# Fitting a nanobody to a charged, helical surface

How does a binder get a grip on a surface that water already suits? That was the problem at this site, a mostly helical face rich in charged and polar side chains. Covering such groups costs them their water, and a binder has to repay that cost with hydrogen bonds, salt bridges or close packing.

Our target was a VWFA domain-containing protein from the zebra mussel, Dreissena polymorpha, and our binder was a nanobody. Every structure and every verdict on binding here was computed, not measured.

The target sequence: MDLLVVTDLSASTTSAGLASVRTFLSEMVSRMSVNNRYTHVGNMAYARGVSTLMTLESGQFPDRVLRSLNSGFRISPFREVNTGFALHQACKVFTSYCRRHVEKRLLLITDEISSDTGLSRIQSEKLKAKGVRIIVIGSDVTEANQLASGPQYVFKINSYTNMPSLDAVLVAFK

The starting nanobody: QVQLVESGGGLVQAGGSLRLSCAASGSISSIIRMGWYRQAPGKQRELVAAIFLSGYIKYADSVKGRFTLSRDNAKNTVYLQMNSLKPEDTAVYYCNVLSDDFYWGQGTQVTVSS

Numbering runs sequentially along each chain, not by an antibody scheme. In the starting model, the nanobody met the target with all three of its loops, CDR1, CDR2 and CDR3, and with framework residue Y37, which packed against and hydrogen-bonded to the target's D63. Each round made one substitution in the best design so far.

## 1. L98H

We began in the binder's CDR3 with L98H. The leucine had packed against the target's L66 and N70.

The variant's predicted binding was far weaker than that of the starting design, and it could not be placed reliably on the target. L66 offers a rare patch of pure hydrocarbon here, and a polar imidazole ring was probably a poor partner for it.

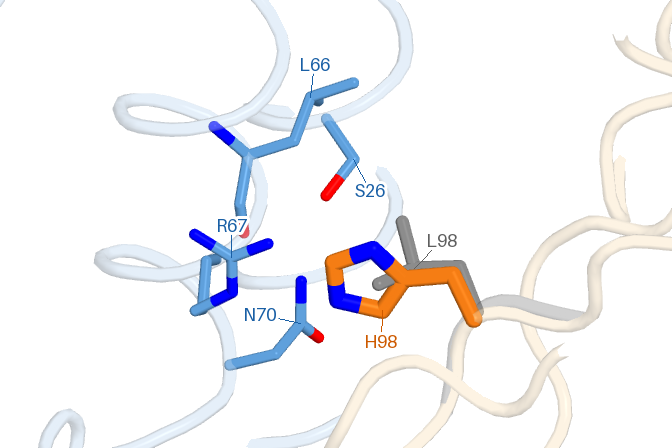
L98H overlaid on the earlier pose near target S26, L66, R67 and N70, with the old side chain gray, the new one orange and target residues blue. Each close-up shows one of several predicted models, with close polar atoms joined by dashes; the text follows the consensus of the predictions, so the two can differ.

## 2. S54G

In CDR2, the binder's S54 had formed a hydrogen bond with the target's E27. S54G removed its side chain.

This was predicted to hinder binding, and the pose became uncertain. Glycine has no hydroxyl to offer the carboxylate and also loosens the backbone, so either effect could have been responsible.

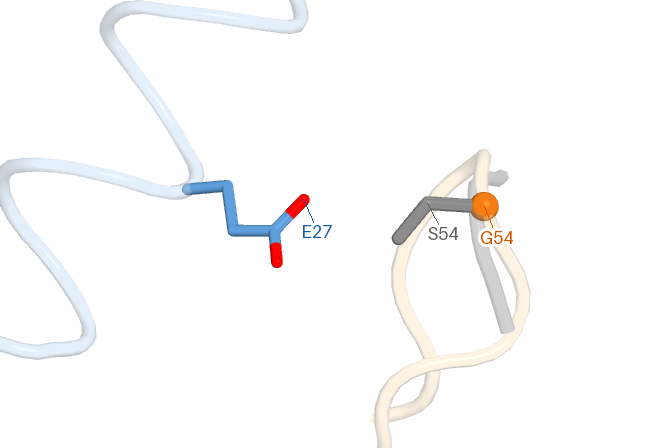
S54G overlaid on the earlier pose, beside target E27.

## 3. Y56D

Further along CDR2, Y56 had lain against the target's E27 and R31. Y56D exchanged its ring for a short acid.

In silico, affinity fell sharply, and no trustworthy pose emerged. Aspartate might have paired with R31, but it likely gave up a broad packing surface while bringing negative charge close to E27.

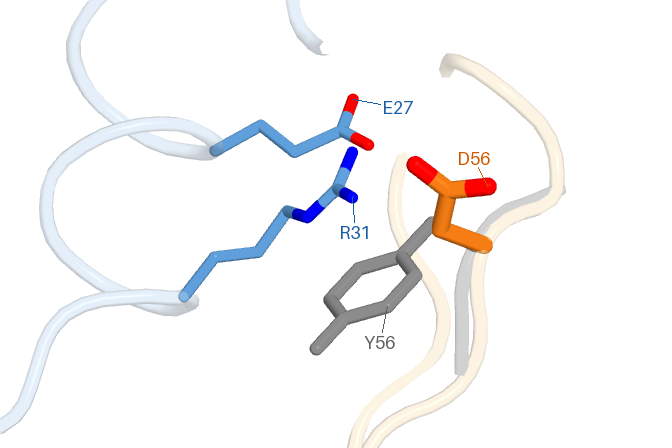
Y56D overlaid on the earlier pose, with target E27 and R31.

## 4. K58T

The binder's K58, also in CDR2, had donated a hydrogen bond to the backbone of the target's S30. K58T shortened that side chain.

Carrying K58T, the binder was predicted to bind about as well as the best design so far. Threonine only brushed S30, which suggested that the lysine's bond was worth little, perhaps because water could replace it. With no gain, lysine stayed.

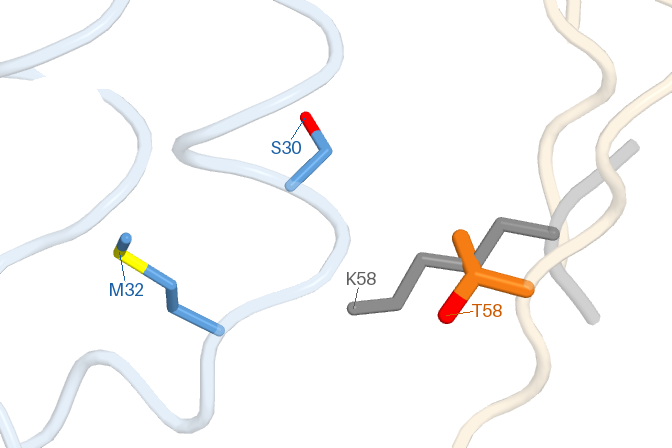
K58T, with target S30 and M32.

## 5. F102W

Back in CDR3, F102 had rested on the target's D63, L66 and R67. F102W enlarged its ring system.

Predicted binding was weaker than that of the best design so far. There was no dependable pose to inspect, but the indole may have been too wide for the space the phenyl ring had filled.

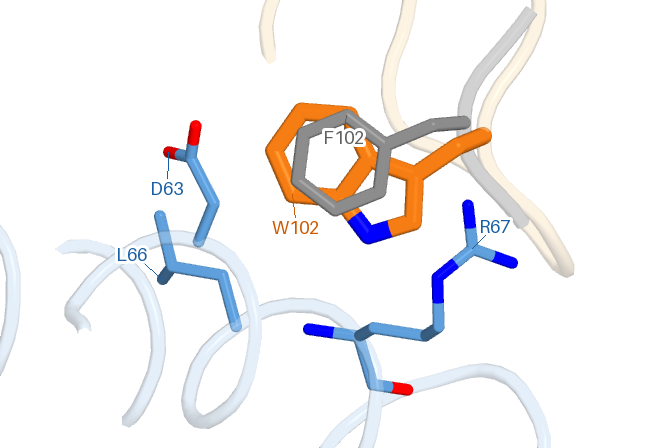
F102W, with target D63, L66 and R67.

## 6. D101E

Next door, the binder's D101 had made a salt bridge with the target's R67. D101E kept the charge and added a methylene group.

The substitution hindered modelled binding and left the pose in doubt. Charge alone was apparently not enough: the longer, more flexible glutamate may have held its carboxylate less well against the arginine.

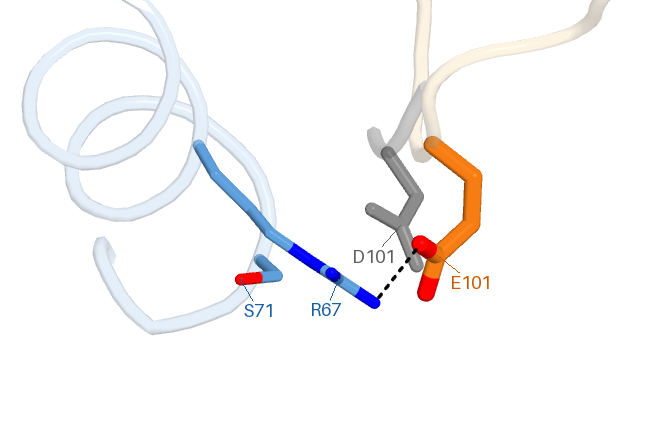
D101E, with target R67 and S71.

## 7. I32Y

In CDR1, I32 had packed against the target's R22 and T23. I32Y put a large aromatic side chain there.

The calculation pointed to much lower affinity, with no convincing placement of the binder. Tyrosine reaches well beyond isoleucine, and it probably crowded this part of the target.

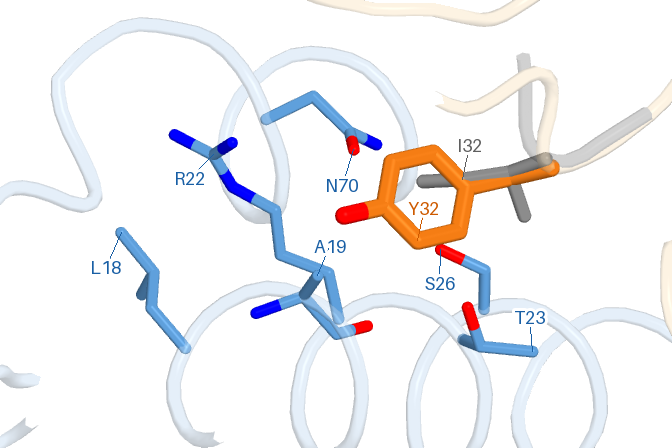
I32Y overlaid on the earlier pose, among target L18, A19, R22, T23, S26 and N70.

## 8. F102Y

F102Y added just a hydroxyl to the binder ring that had covered the target's D63, L66 and R67.

Carrying it, the binder was expected to bind worse than the best design so far, and its pose was unreliable. The hydroxyl may have lacked either room or a well-placed partner. Taken with tryptophan, this suggested a close fit around phenylalanine.

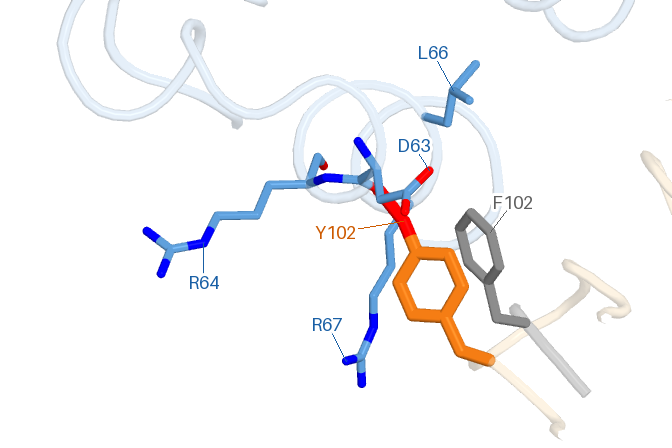
F102Y, with target D63, R64, L66 and R67.

## 9. I32S

I32S replaced the CDR1 isoleucine, which had touched the target's R22 and T23, with a small polar residue.

Predicted binding was weaker, though the drop was less severe than with tyrosine. The pose was again unresolved. Serine could hardly have crowded anything, so the likelier problem was the loss of nonpolar surface.

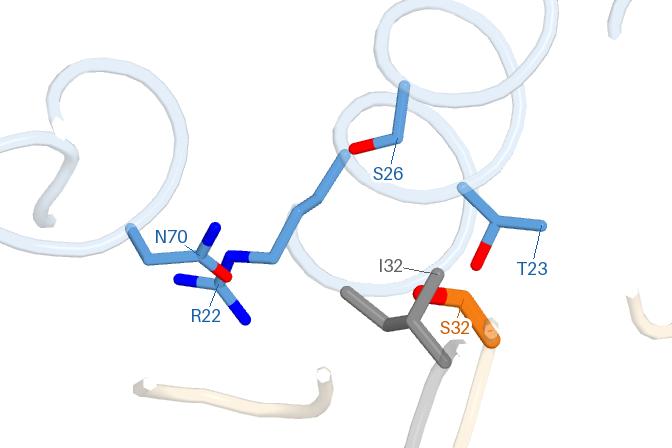
I32S, with target R22, T23, S26 and N70.

## 10. Y56R

Y56R brought a positive charge to CDR2, where the tyrosine had packed on the target's E27 and R31.

This was predicted to hinder binding severely, and no credible pose was found. Arginine could attract E27 but would repel R31. Since both charges had now fared badly, the aromatic face seemed to be what this position contributed. The starting design was still the best so far.

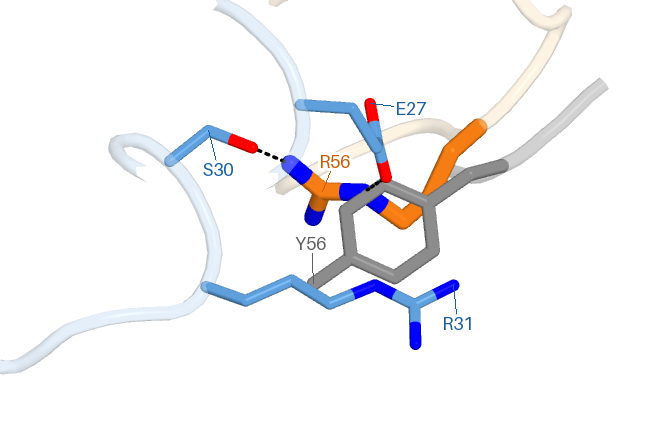
Y56R, with target E27, S30 and R31.

## 11. S99K

The binder's S99, in CDR3, had only grazed the target's N70. S99K gave it a long, positively charged side chain.

In silico, affinity rose, and S99K was carried forward. Yet lysine also did no more than graze N70, so the contacts did not explain the gain. An effect on the loop's shape or charge balance was possible, but unproven.

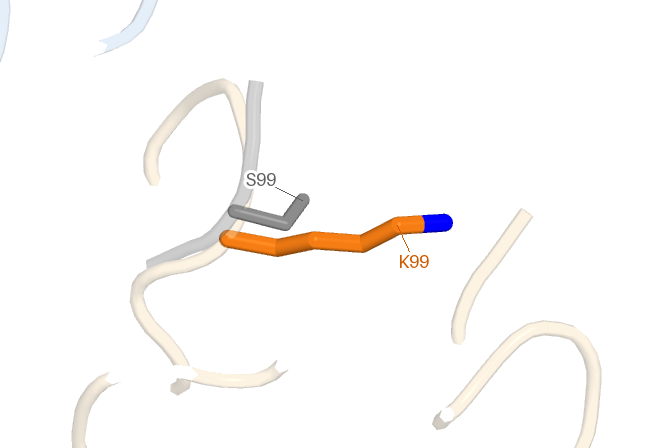
S99K, with no target residue close enough to be drawn.

## 12. I32V

With K99 in place, the binder's I32 lay only lightly against the target's R22, T23, S26 and N70. I32V shortened it by one carbon.

Carrying I32V, the binder was predicted to bind better than the best design so far, and valine was kept. It packed against the target's T23, and so now did the binder's L53 in CDR2. A slightly smaller, still nonpolar residue may have let both loops settle closer, without tyrosine's bulk or serine's polarity.

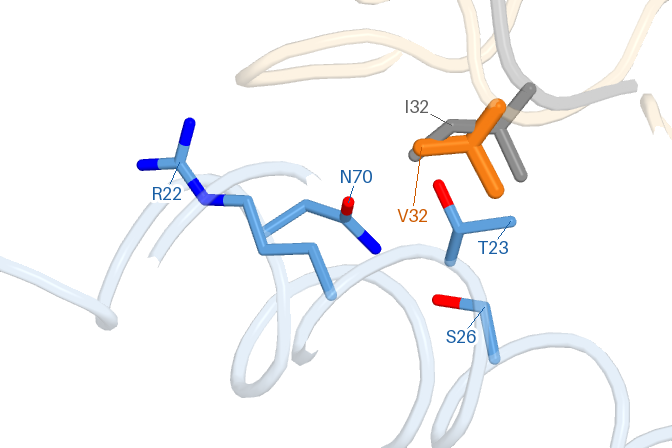
I32V, with target R22, T23, S26 and N70.

## 13. F52W

In CDR2, F52 had packed along the target's S26, E27 and S30. F52W offered that stretch of helix a larger ring.

Predicted binding was far weaker than that of the best design so far, and the complex lost any well-defined pose. The phenyl ring presumably sat too snugly against the helix for an indole to take its place.

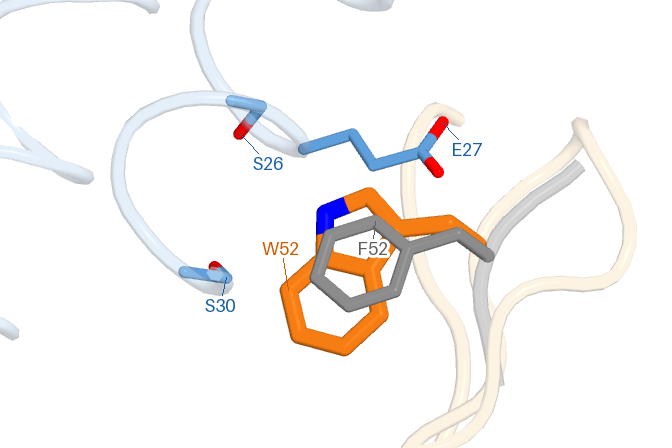
F52W, with target S26, E27 and S30.

## 14. Y56W

Y56W introduced tryptophan where the binder's tyrosine had leaned on the target's E27 and R31.

This was predicted to help binding, and W56 joined K99 and V32 in the best design so far. Tryptophan retained the packing on E27 and R31 and extended it to S30. A broad, neutral ring can lie across the hydrocarbon stems of charged side chains while leaving their tips in water, which would explain why it suited this spot when aspartate and arginine had not.

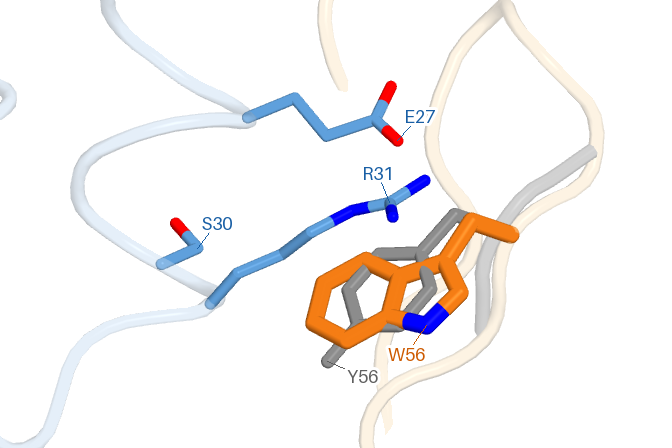
Y56W, with target E27, S30 and R31.

## 15. V32K

In the model containing W56, the binder's V32 made only light contact with the target's T23, S26 and N70. V32K made it long and charged.

Computed affinity dropped steeply, and the binder's placement became unclear. Lysine may have been too long for the space, and its charge would have come near the target's R22. Light contact evidently had not meant that any side chain would do.

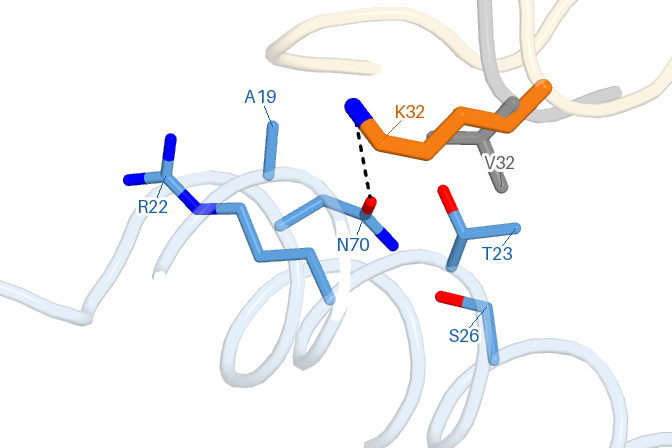
V32K, with target A19, R22, T23, S26 and N70.

## 16. F102N

F102N swapped the CDR3 ring that had packed on the target's D63, L66 and R67 for a small amide.

Carrying it, the binder was predicted to bind far worse than the best design so far. N102 hydrogen-bonded to the target's D63, but the pose shifted. The binder's R33 gained a salt bridge with D63, while its V32 packed on the target's N70 and its S30 formed a backbone hydrogen bond with that residue.

Meanwhile, the binder's Y37 lost its hydrogen bond and packing with D63, and F52 lost its packing on E27. The phenyl ring had probably helped seat the whole nanobody, and the new polar contacts did not make up for it.

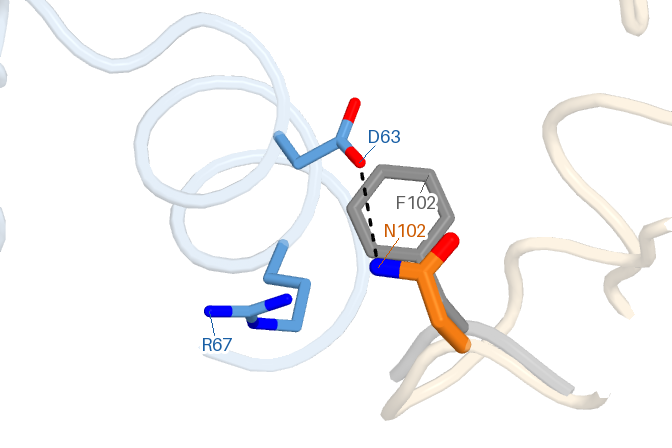
F102N with target D63 and R67, the old binder overlaid on the new pose.

## 17. L98D

L98D placed an acid in CDR3, where leucine had packed against the target's L66 and N70.

Predicted binding was far weaker than that of the best design so far, with no reliable pose. As with histidine, a polar group had replaced a hydrocarbon contact, and stripping water from a carboxylate beside L66 was probably costly.

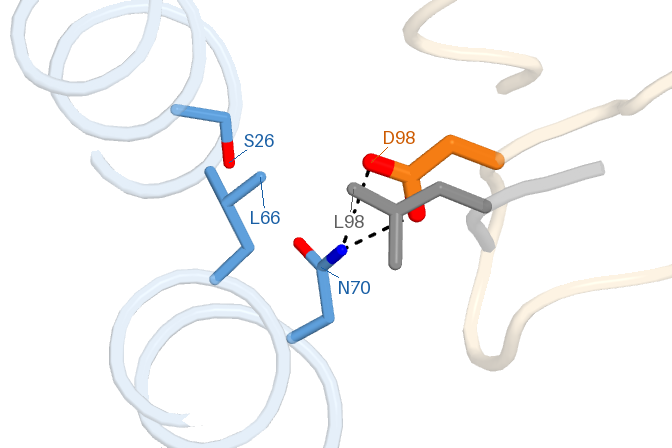
L98D, with target S26, L66 and N70.

## What this target wants from a binder

The best design overall came from round 14 and carried I32V/Y56W/S99K. Its predicted binding was far stronger than that of the starting nanobody, and its interface was modelled with confidence.

Its sequence: QVQLVESGGGLVQAGGSLRLSCAASGSISSIVRMGWYRQAPGKQRELVAAIFLSGWIKYADSVKGRFTLSRDNAKNTVYLQMNSLKPEDTAVYYCNVLKDDFYWGQGTQVTVSS

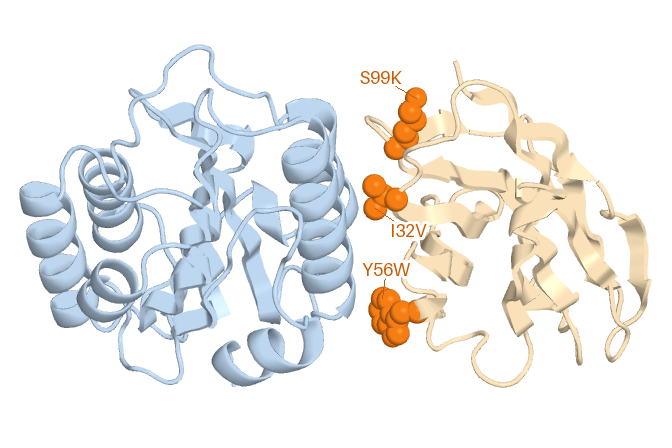
The final complex, with the target pale blue, the binder pale orange and the side chains that differ from the start shown as orange spheres.

For all the charge on this surface, the predictions favored well-sized nonpolar and aromatic side chains. In CDR3, that meant leucine at 98 and phenylalanine at 102, both against the target's L66. In CDR2, it meant phenylalanine at 52 and tryptophan at 56, along the helix bearing the target's E27 and S30. In CDR1, compact valine was favored at 32, with the binder's L53 packing nearby on the target's T23.

Among polar contacts, the predictions favored keeping the binder's S54 for the target's E27 and its D101 for R67. The binder's Y37 bond to D63 and D100 backbone bond to S71 were also in the final model, though neither position was varied. Position 58 accepted threonine, and lysine was preferred at 99 for reasons the contacts did not reveal.

The predictions argued against larger side chains at binder positions 32, 52 and 102, a longer acid at 101, and small polar or charged replacements for the packing residues. Of the aromatic positions tested, only 56 rewarded a bigger ring.